# Redesigning a minibinder against an IrrE N-terminal-like domain

The target is an IrrE N-terminal-like domain-containing protein from Alphaproteobacteria.

Target sequence: MARLSIPQLPPYAAEAIARHQVEAPVKLGAIANDLGVKVVISDLPLAVSGMLVLDKDDRQTWTIKVNRHEHRNRQRFTIAHEIAHYVLHRDVIGNELVDDTFYRSGLSERREYEANALAAEILMPWHLITQLMRNGERDVDKLAEALQVSPAAMNIRLGVLT

Starting binder, the first template: NEELEILVYKFFFIAMEYDYLILDAREGKISKEEARKKLKEIQEAQEKTFKKFNEALKKIKGEEKEKYKKVGENIKKLFKKQAEEMEEVLKQ

This is the structural model for those sequences.
Amino acid sequence: MARLSIPQLPPYAAEAIARHQVEAPVKLGAIANDLGVKVVISDLPLAVSGMLVLDKDDRQTWTIKVNRHEHRNRQRFTIAHEIAHYVLHRDVIGNELVDDTFYRSGLSERREYEANALAAEILMPWHLITQLMRNGERDVDKLAEALQVSPAAMNIRLGVLT
Amino acid sequence: NEELEILVYKFFFIAMEYDYLILDAREGKISKEEARKKLKEIQEAQEKTFKKFNEALKKIKGEEKEKYKKVGENIKKLFKKQAEEMEEVLKQ
């Protein structure tokens, strides 16, 4: 089901995301900024892709920490994934969530798939894919390059999620 | 079909992780031994996910079934290409 589509999110999240999905590549830092979420590139253990952490002092500000040692497009997926957790799962995270390199955390498999599905909607919105194709770009590798995602992810988005 | 859609998102994740494993191994960020260990985890996830996918396919019929059969074929082609790339990297 498409229950994780951007328009079906709470208005604050839908607006923050949609505002920055006007052109490729999607500006994840701007989305996070509009949500009031900090993004920090950090030295994390090699087994950790990212973290979503609540500030202990103000107990209101969330920070996404992204592993400095990962490729930029993986860092982008991590940010989108943690934005999805921020939007969908704050009520079950407590004070922090740690995602390993396979995006496994203390959350259920269902919730991790929800975060991945929303991350795909954030990074590869169909209206941008359609726009790129109308402008003549049909090569999967070129589409992945324009949206700054992995070619394998783009392949599945196009061949499966259409 | 919700079950098949969820499984497709799982394939999405697995394929993305495979791309990044290949890059990490090619750039020398992980040892070949470590890469083989992570590859085994990916292969197990692929097998488990295809098993569930094929079982879910048996529950549907007609055009929807043919659509998802083609989806599965495309995913297998992608994973085969990734496996060939990974084999080449591990030979180095």

All structures and effects here come from comparing computed models, and none was measured.

Step 1. What does E5M+V8S+F13Q+M16S do to the binder's first helix? Prediction: it impairs binding. In the template, V8 rests on target V160, F13 on target F102 and Y103, and M16 on target F77. Their polar replacements only graze the target, and M5 finds no lasting partner. Lost hydrophobic packing is a plausible cause, though no single change can be blamed.

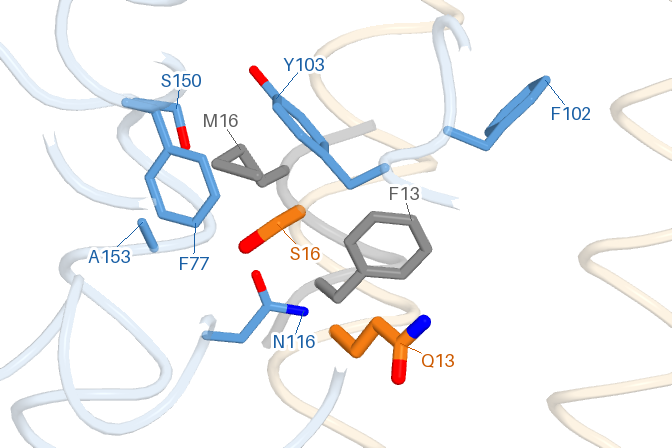
F13Q+M16S near target F77, F102, Y103 and N116, with old side chains in gray, new ones in orange and target residues in blue. Each close-up shows one of several predicted models, with close polar atoms joined by dashes; some don't hold up in repeat predictions, and the text doesn't count them.

Step 2. How does F12K+L23Y, also in helix 1, fare? Prediction: it is strongly deleterious. Binder F12 normally sits among target F77, A120, M124, A153 and I156, while L23 leans on target H71. The variant cannot be placed reliably, so its contacts are unknown. Burying a charged lysine in that greasy pocket is probably costly, but Y23 may contribute.

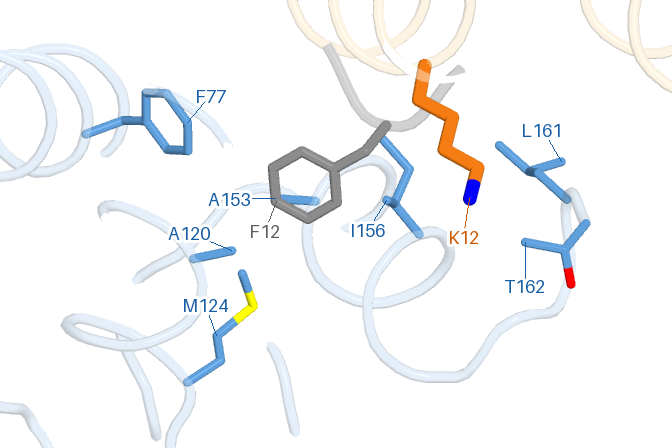
F12K with target F77, A120, M124, A153 and I156.

Step 3. What about F11M+K29R+E41A+L78M, spread across the binder? Prediction: binding is reduced. In helix 3, L78 touches target A152 and I156, whereas methionine keeps only A152. M11 also gives up a faint contact with target I156. Loop residue 29 stays peripheral, and residue 41 still meets target F102, so thinner packing around I156 may be responsible.

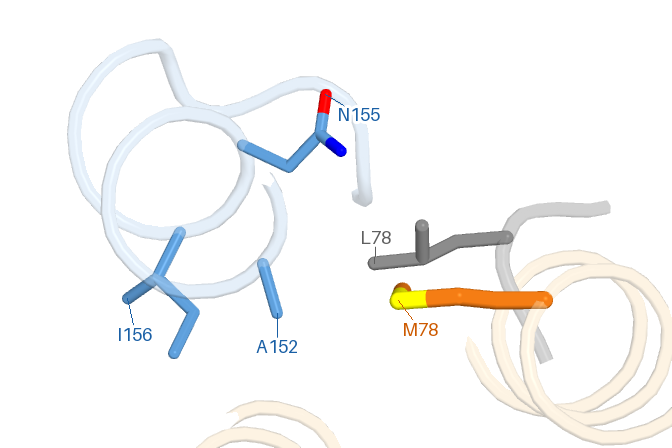
L78M beside target A152, N155 and I156.

Step 4. What follows from E2Q+K10V+F11M+Y20Q in helix 1? Prediction: binding is greatly impaired. Binder Y20 lies against target N73, R74 and S150 and hydrogen-bonds to the N73 backbone. Glutamine turns instead to target E70 and H71. Meanwhile, neutral Q2 cannot keep the salt bridge to target R110, and binder F12 loses target M124. Positions 10 and 11 have little contact either way, making the missing ring and charge likelier causes.

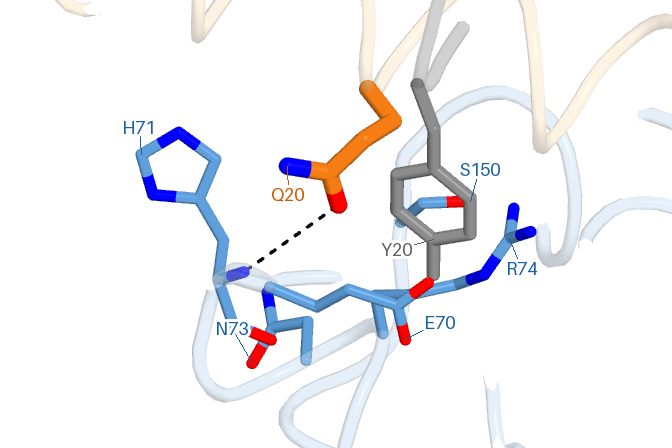
Y20Q among target E70, H71, N73, R74 and S150.

Step 5. Does D19A+V71I alter binding? Prediction: the pair is strongly deleterious. D19, in helix 1, hydrogen-bonds to target S150 and the backbone of A152, while V71, in helix 3, touches target V160. No dependable bound arrangement emerges for the variant. Aspartate suits the exposed backbone amides at the start of a target helix, an interaction that alanine's side chain cannot supply, though I71 could also matter.

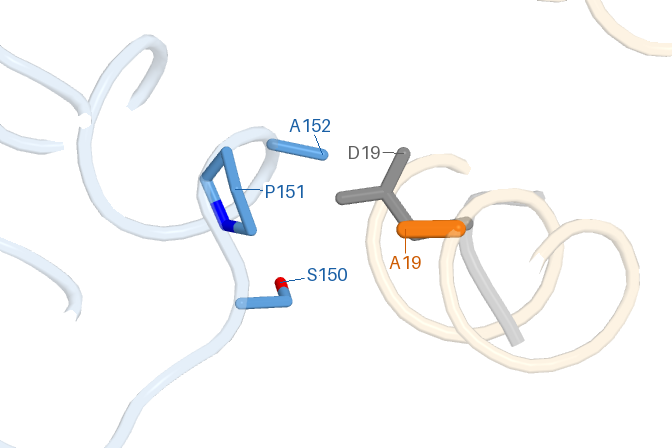
D19A next to target S150, P151 and A152.

Step 6. What is the effect of V8L+E17N in helix 1? Prediction: binding is improved, and this design becomes the template. The longer L8 reaches target L161 as well as V160. N17 trades a salt bridge with target R74 for a hydrogen bond, adds another to the backbone of target T101, and stays against F102. Binder Y20 also picks up target H71. Either change could account for the gain.

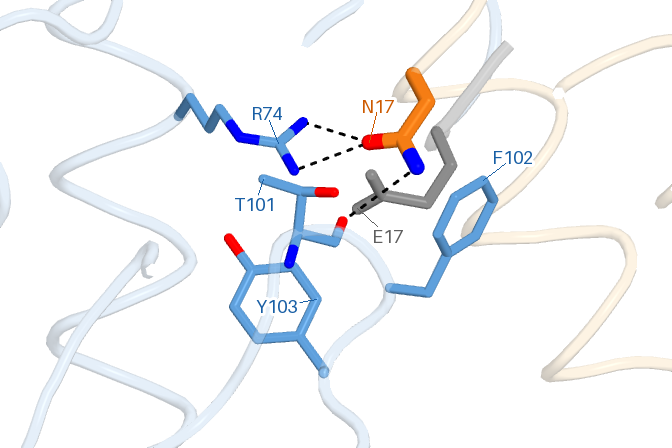
E17N with target R74, T101, F102 and Y103.

Step 7. How does the same helix respond to F13N+M16Q+L23A? Prediction: the set is beneficial, and it is carried into the template. F13, by now against target F77, Y103 and N116, gives way to an asparagine that contacts target F102 and Y103 and hydrogen-bonds to the F102 backbone. Q16 keeps target F77 and exchanges Y103 for A153, while A23 largely lets go of target H71. Binder Y20 gains a hydrogen bond to the backbone of target R74. Comparison with step 1 suggests that polar residues can serve at 13 and 16 when their shapes keep them engaged.

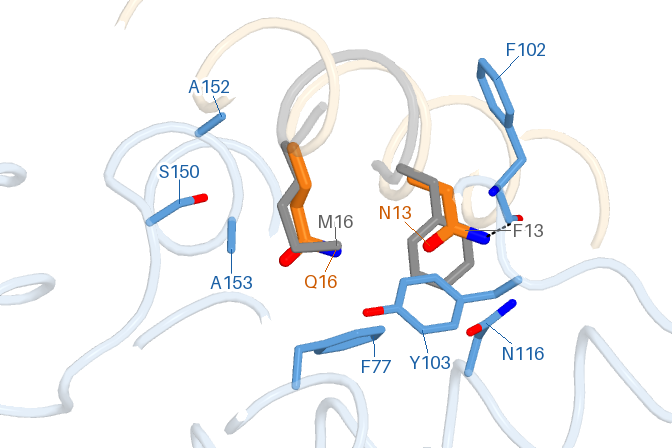
F13N+M16Q facing target F77, F102, Y103 and A153.

Step 8. What happens with D19S+D24L+E41K? Prediction: binding is sharply reduced. The shorter S19 loses the hydrogen bond to the backbone of target A152, and L24 cannot reproduce the one from D24 to target H71. K41, in helix 2, merely brushes target F102. Binder helix 3 also loses contacts with target G159 and V160, hinting that the disturbance spreads.

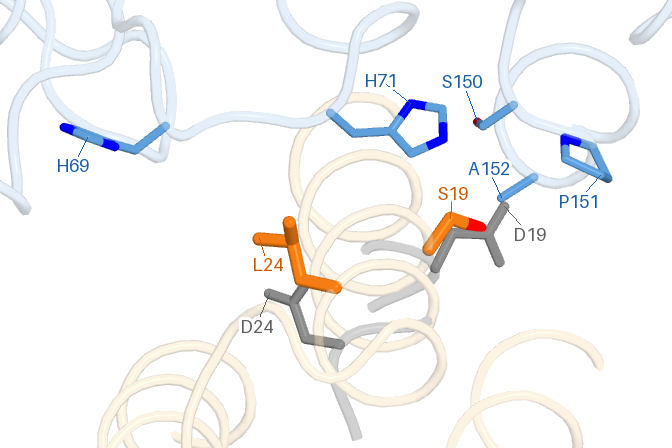
D19S+D24L near target H69, H71, S150 and A152.

Step 9. What does E2F+E5D+I6L do at the start of helix 1? Prediction: it severely impairs binding. Binder E2 and E5 form salt bridges with target R110 and R3, respectively, and both disappear. F2 lies against target M1, R110 and Y113, D5 retains Y113, and residue 6 shifts from Y113 to target E109. Aromatic packing apparently fails to compensate, and aspartate may be too short to reach R3.

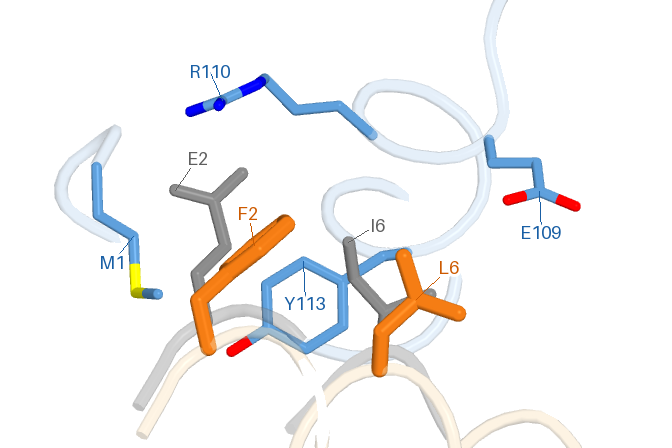
E2F+I6L with target M1, E109, R110 and Y113.

Step 10. How does E2L+E5D+A45R+I75T compare with the template? Prediction: it is deleterious. The same salt bridges vanish, although L2 contacts target R110 and Y113. In helix 2, the long R45 loses alanine's contact with target F102, and in helix 3, T75 scarcely reaches target V160. Binder N13 also disengages from target F102 and Y103. Any of these losses could contribute.

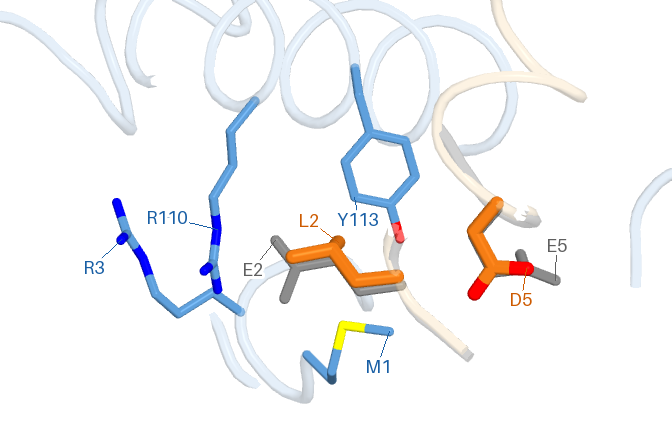
E2L+E5D beside target M1, R3, R110 and Y113.

Step 11. What comes of K52R+K67Y in helices 2 and 3? Prediction: the pair is neutral, so the template stays. Neither lysine has a lasting target partner. R52 forms a salt bridge with target E109, and Y67 hydrogen-bonds to the backbone of target V160. These gains may be offset elsewhere: binder E3 approaches the like-charged E109, F12 loses target A120, and N13 packs less against target F102.

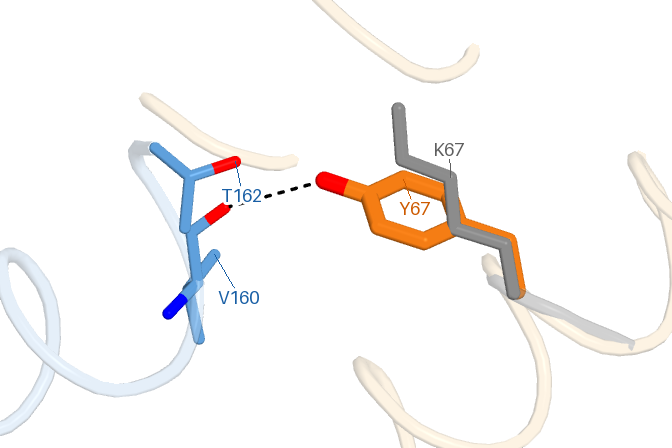
K67Y near target V160 and T162.

Step 12. Where does L8Q+V71E+Q82G lead? Prediction: binding is reduced. Q8 keeps target V160 but loses L161, and E71 sets a charge against the nonpolar V160, where valine sat before. G82 gives up a slight contact with target A152 and may loosen helix 3, since glycine favors helices poorly. The individual effects cannot be separated.

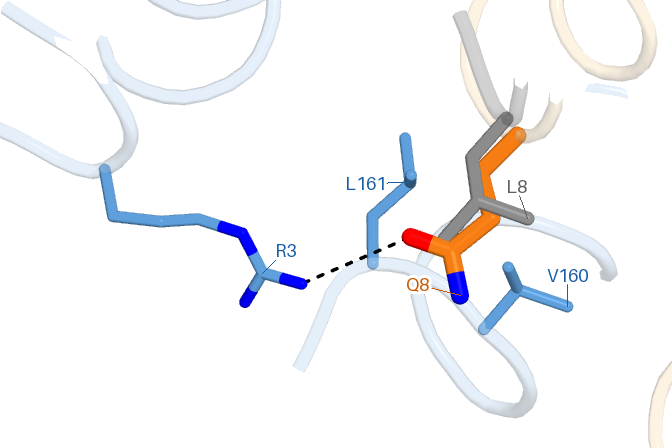
L8Q with target R3, V160 and L161.

Step 13. What does D19S+D24L do alone? Prediction: it is strongly deleterious. As in step 8, the hydrogen bonds to target H71 and the backbone of target A152 are gone, leaving only glancing contacts. This pair in helix 1 is therefore enough for a large predicted loss without E41K, although which aspartate matters more remains unresolved.

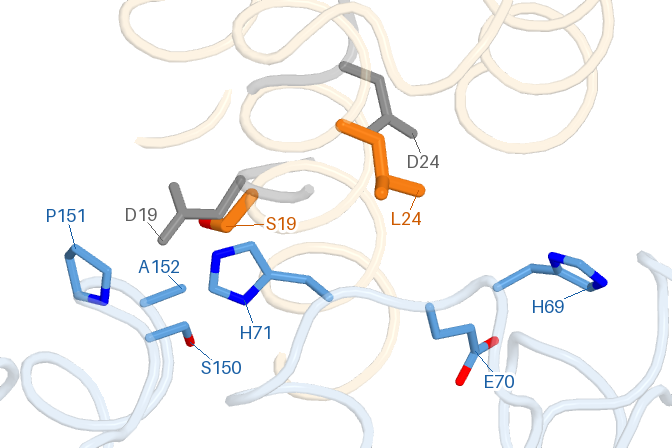
D19S+D24L alongside target H69, E70, H71, S150 and A152.

Step 14. How does L8I+Y20K+K29R+E41L fare? Prediction: binding is greatly reduced. Binder Y20 spans target H71, R74 and S150, whereas lysine contacts only target E70. Nearby, binder D19 loses target S150, and D24 loses its hydrogen bond to H71. I8 no longer reaches target L161, and R29 and L41 have no stable partners. Together with step 4, this suggests that the tyrosine helps organize this end of the interface.

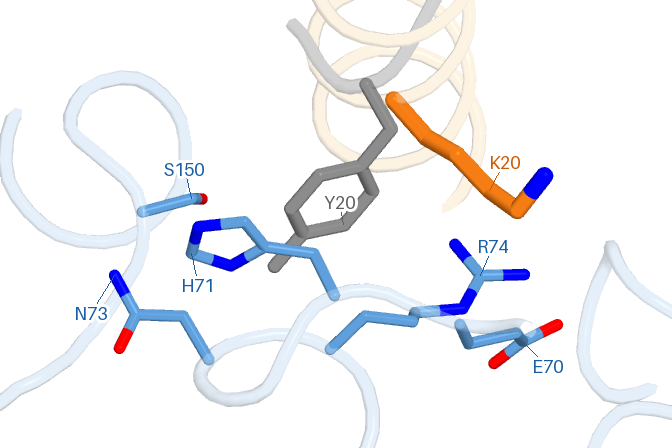
Y20K among target E70, H71, N73, R74 and S150.

Step 15. What is the effect of L8T+E34R+N54D+N74I? Prediction: binding is improved, and the changes join the template. In helix 3, N74 hydrogen-bonds to the backbone of target G159, whereas isoleucine nestles against G159 and V160. T8 withdraws from target V160 and L161, R34 just skims target L46, and D54 has no steady contact. Binder Y20 and D24 lose their hydrogen bonds to target R74 and H71. Nonpolar packing by I74 may outweigh these losses, but no variant isolates it.

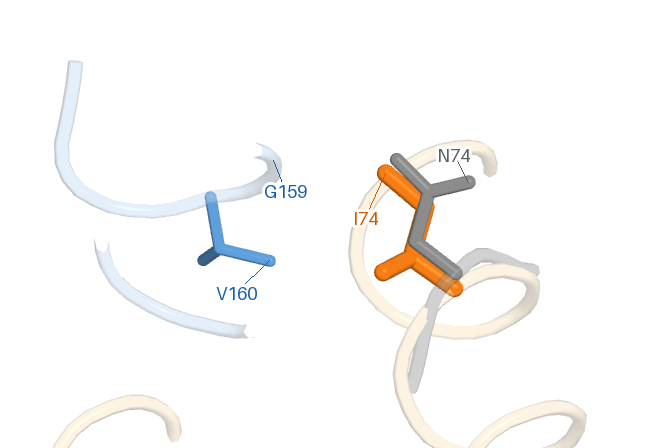
N74I next to target G159 and V160.

The best design comes from step 15 and is predicted to bind far better than the start. It carries V8T+F13N+M16Q+E17N+L23A+E34R+N54D+N74I.

Final sequence: NEELEILTYKFFNIAQNYDYLIADAREGKISKERARKKLKEIQEAQEKTFKKFDEALKKIKGEEKEKYKKVGEIIKKLFKKQAEEMEEVLKQ

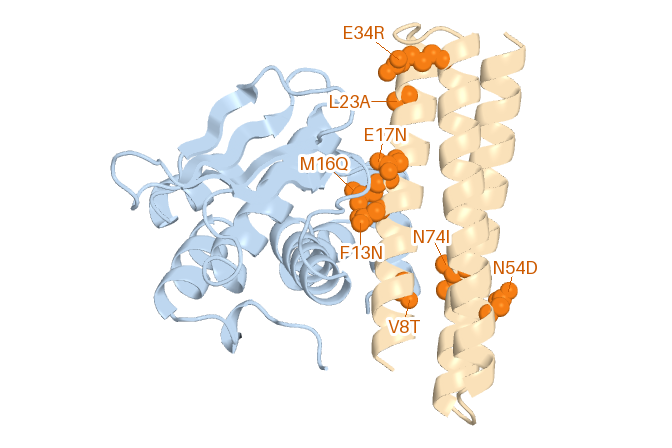
The final complex, with the target in pale blue, the binder in pale orange and side chains that differ from the start as orange spheres.

For this target, the predictions favor an interface carried mainly by binder helix 1. At its center, F12 fills the hydrophobic pocket around target F77, M124 and I156, and Y9 lies against target Y113, N116, A117 and L161. Beside them, neutral amides are favored as a group: N13 and N17 hydrogen-bond to the target backbone at F102 and T101, and Q16 covers target F77 and A153.

At one end of that helix, the models prefer glutamates at 2 and 5, paired with target R110 and R3. At the other, they prefer aspartate at 19, by target S150 and A152, and tyrosine at 20, across target H71, N73 and R74. Helix 3 adds nonpolar support, with V71 and I74 on target V160 and L78 on target A152 and I156. Position 8 is less settled, since both leucine and threonine appear in improved designs.

The predictions disfavor sets of changes that put charge at 12 or 71, remove the ring at 20, replace D19, or break the salt bridges to target R3 and R110. Because the changes always came in groups, these preferences for single positions remain inferences.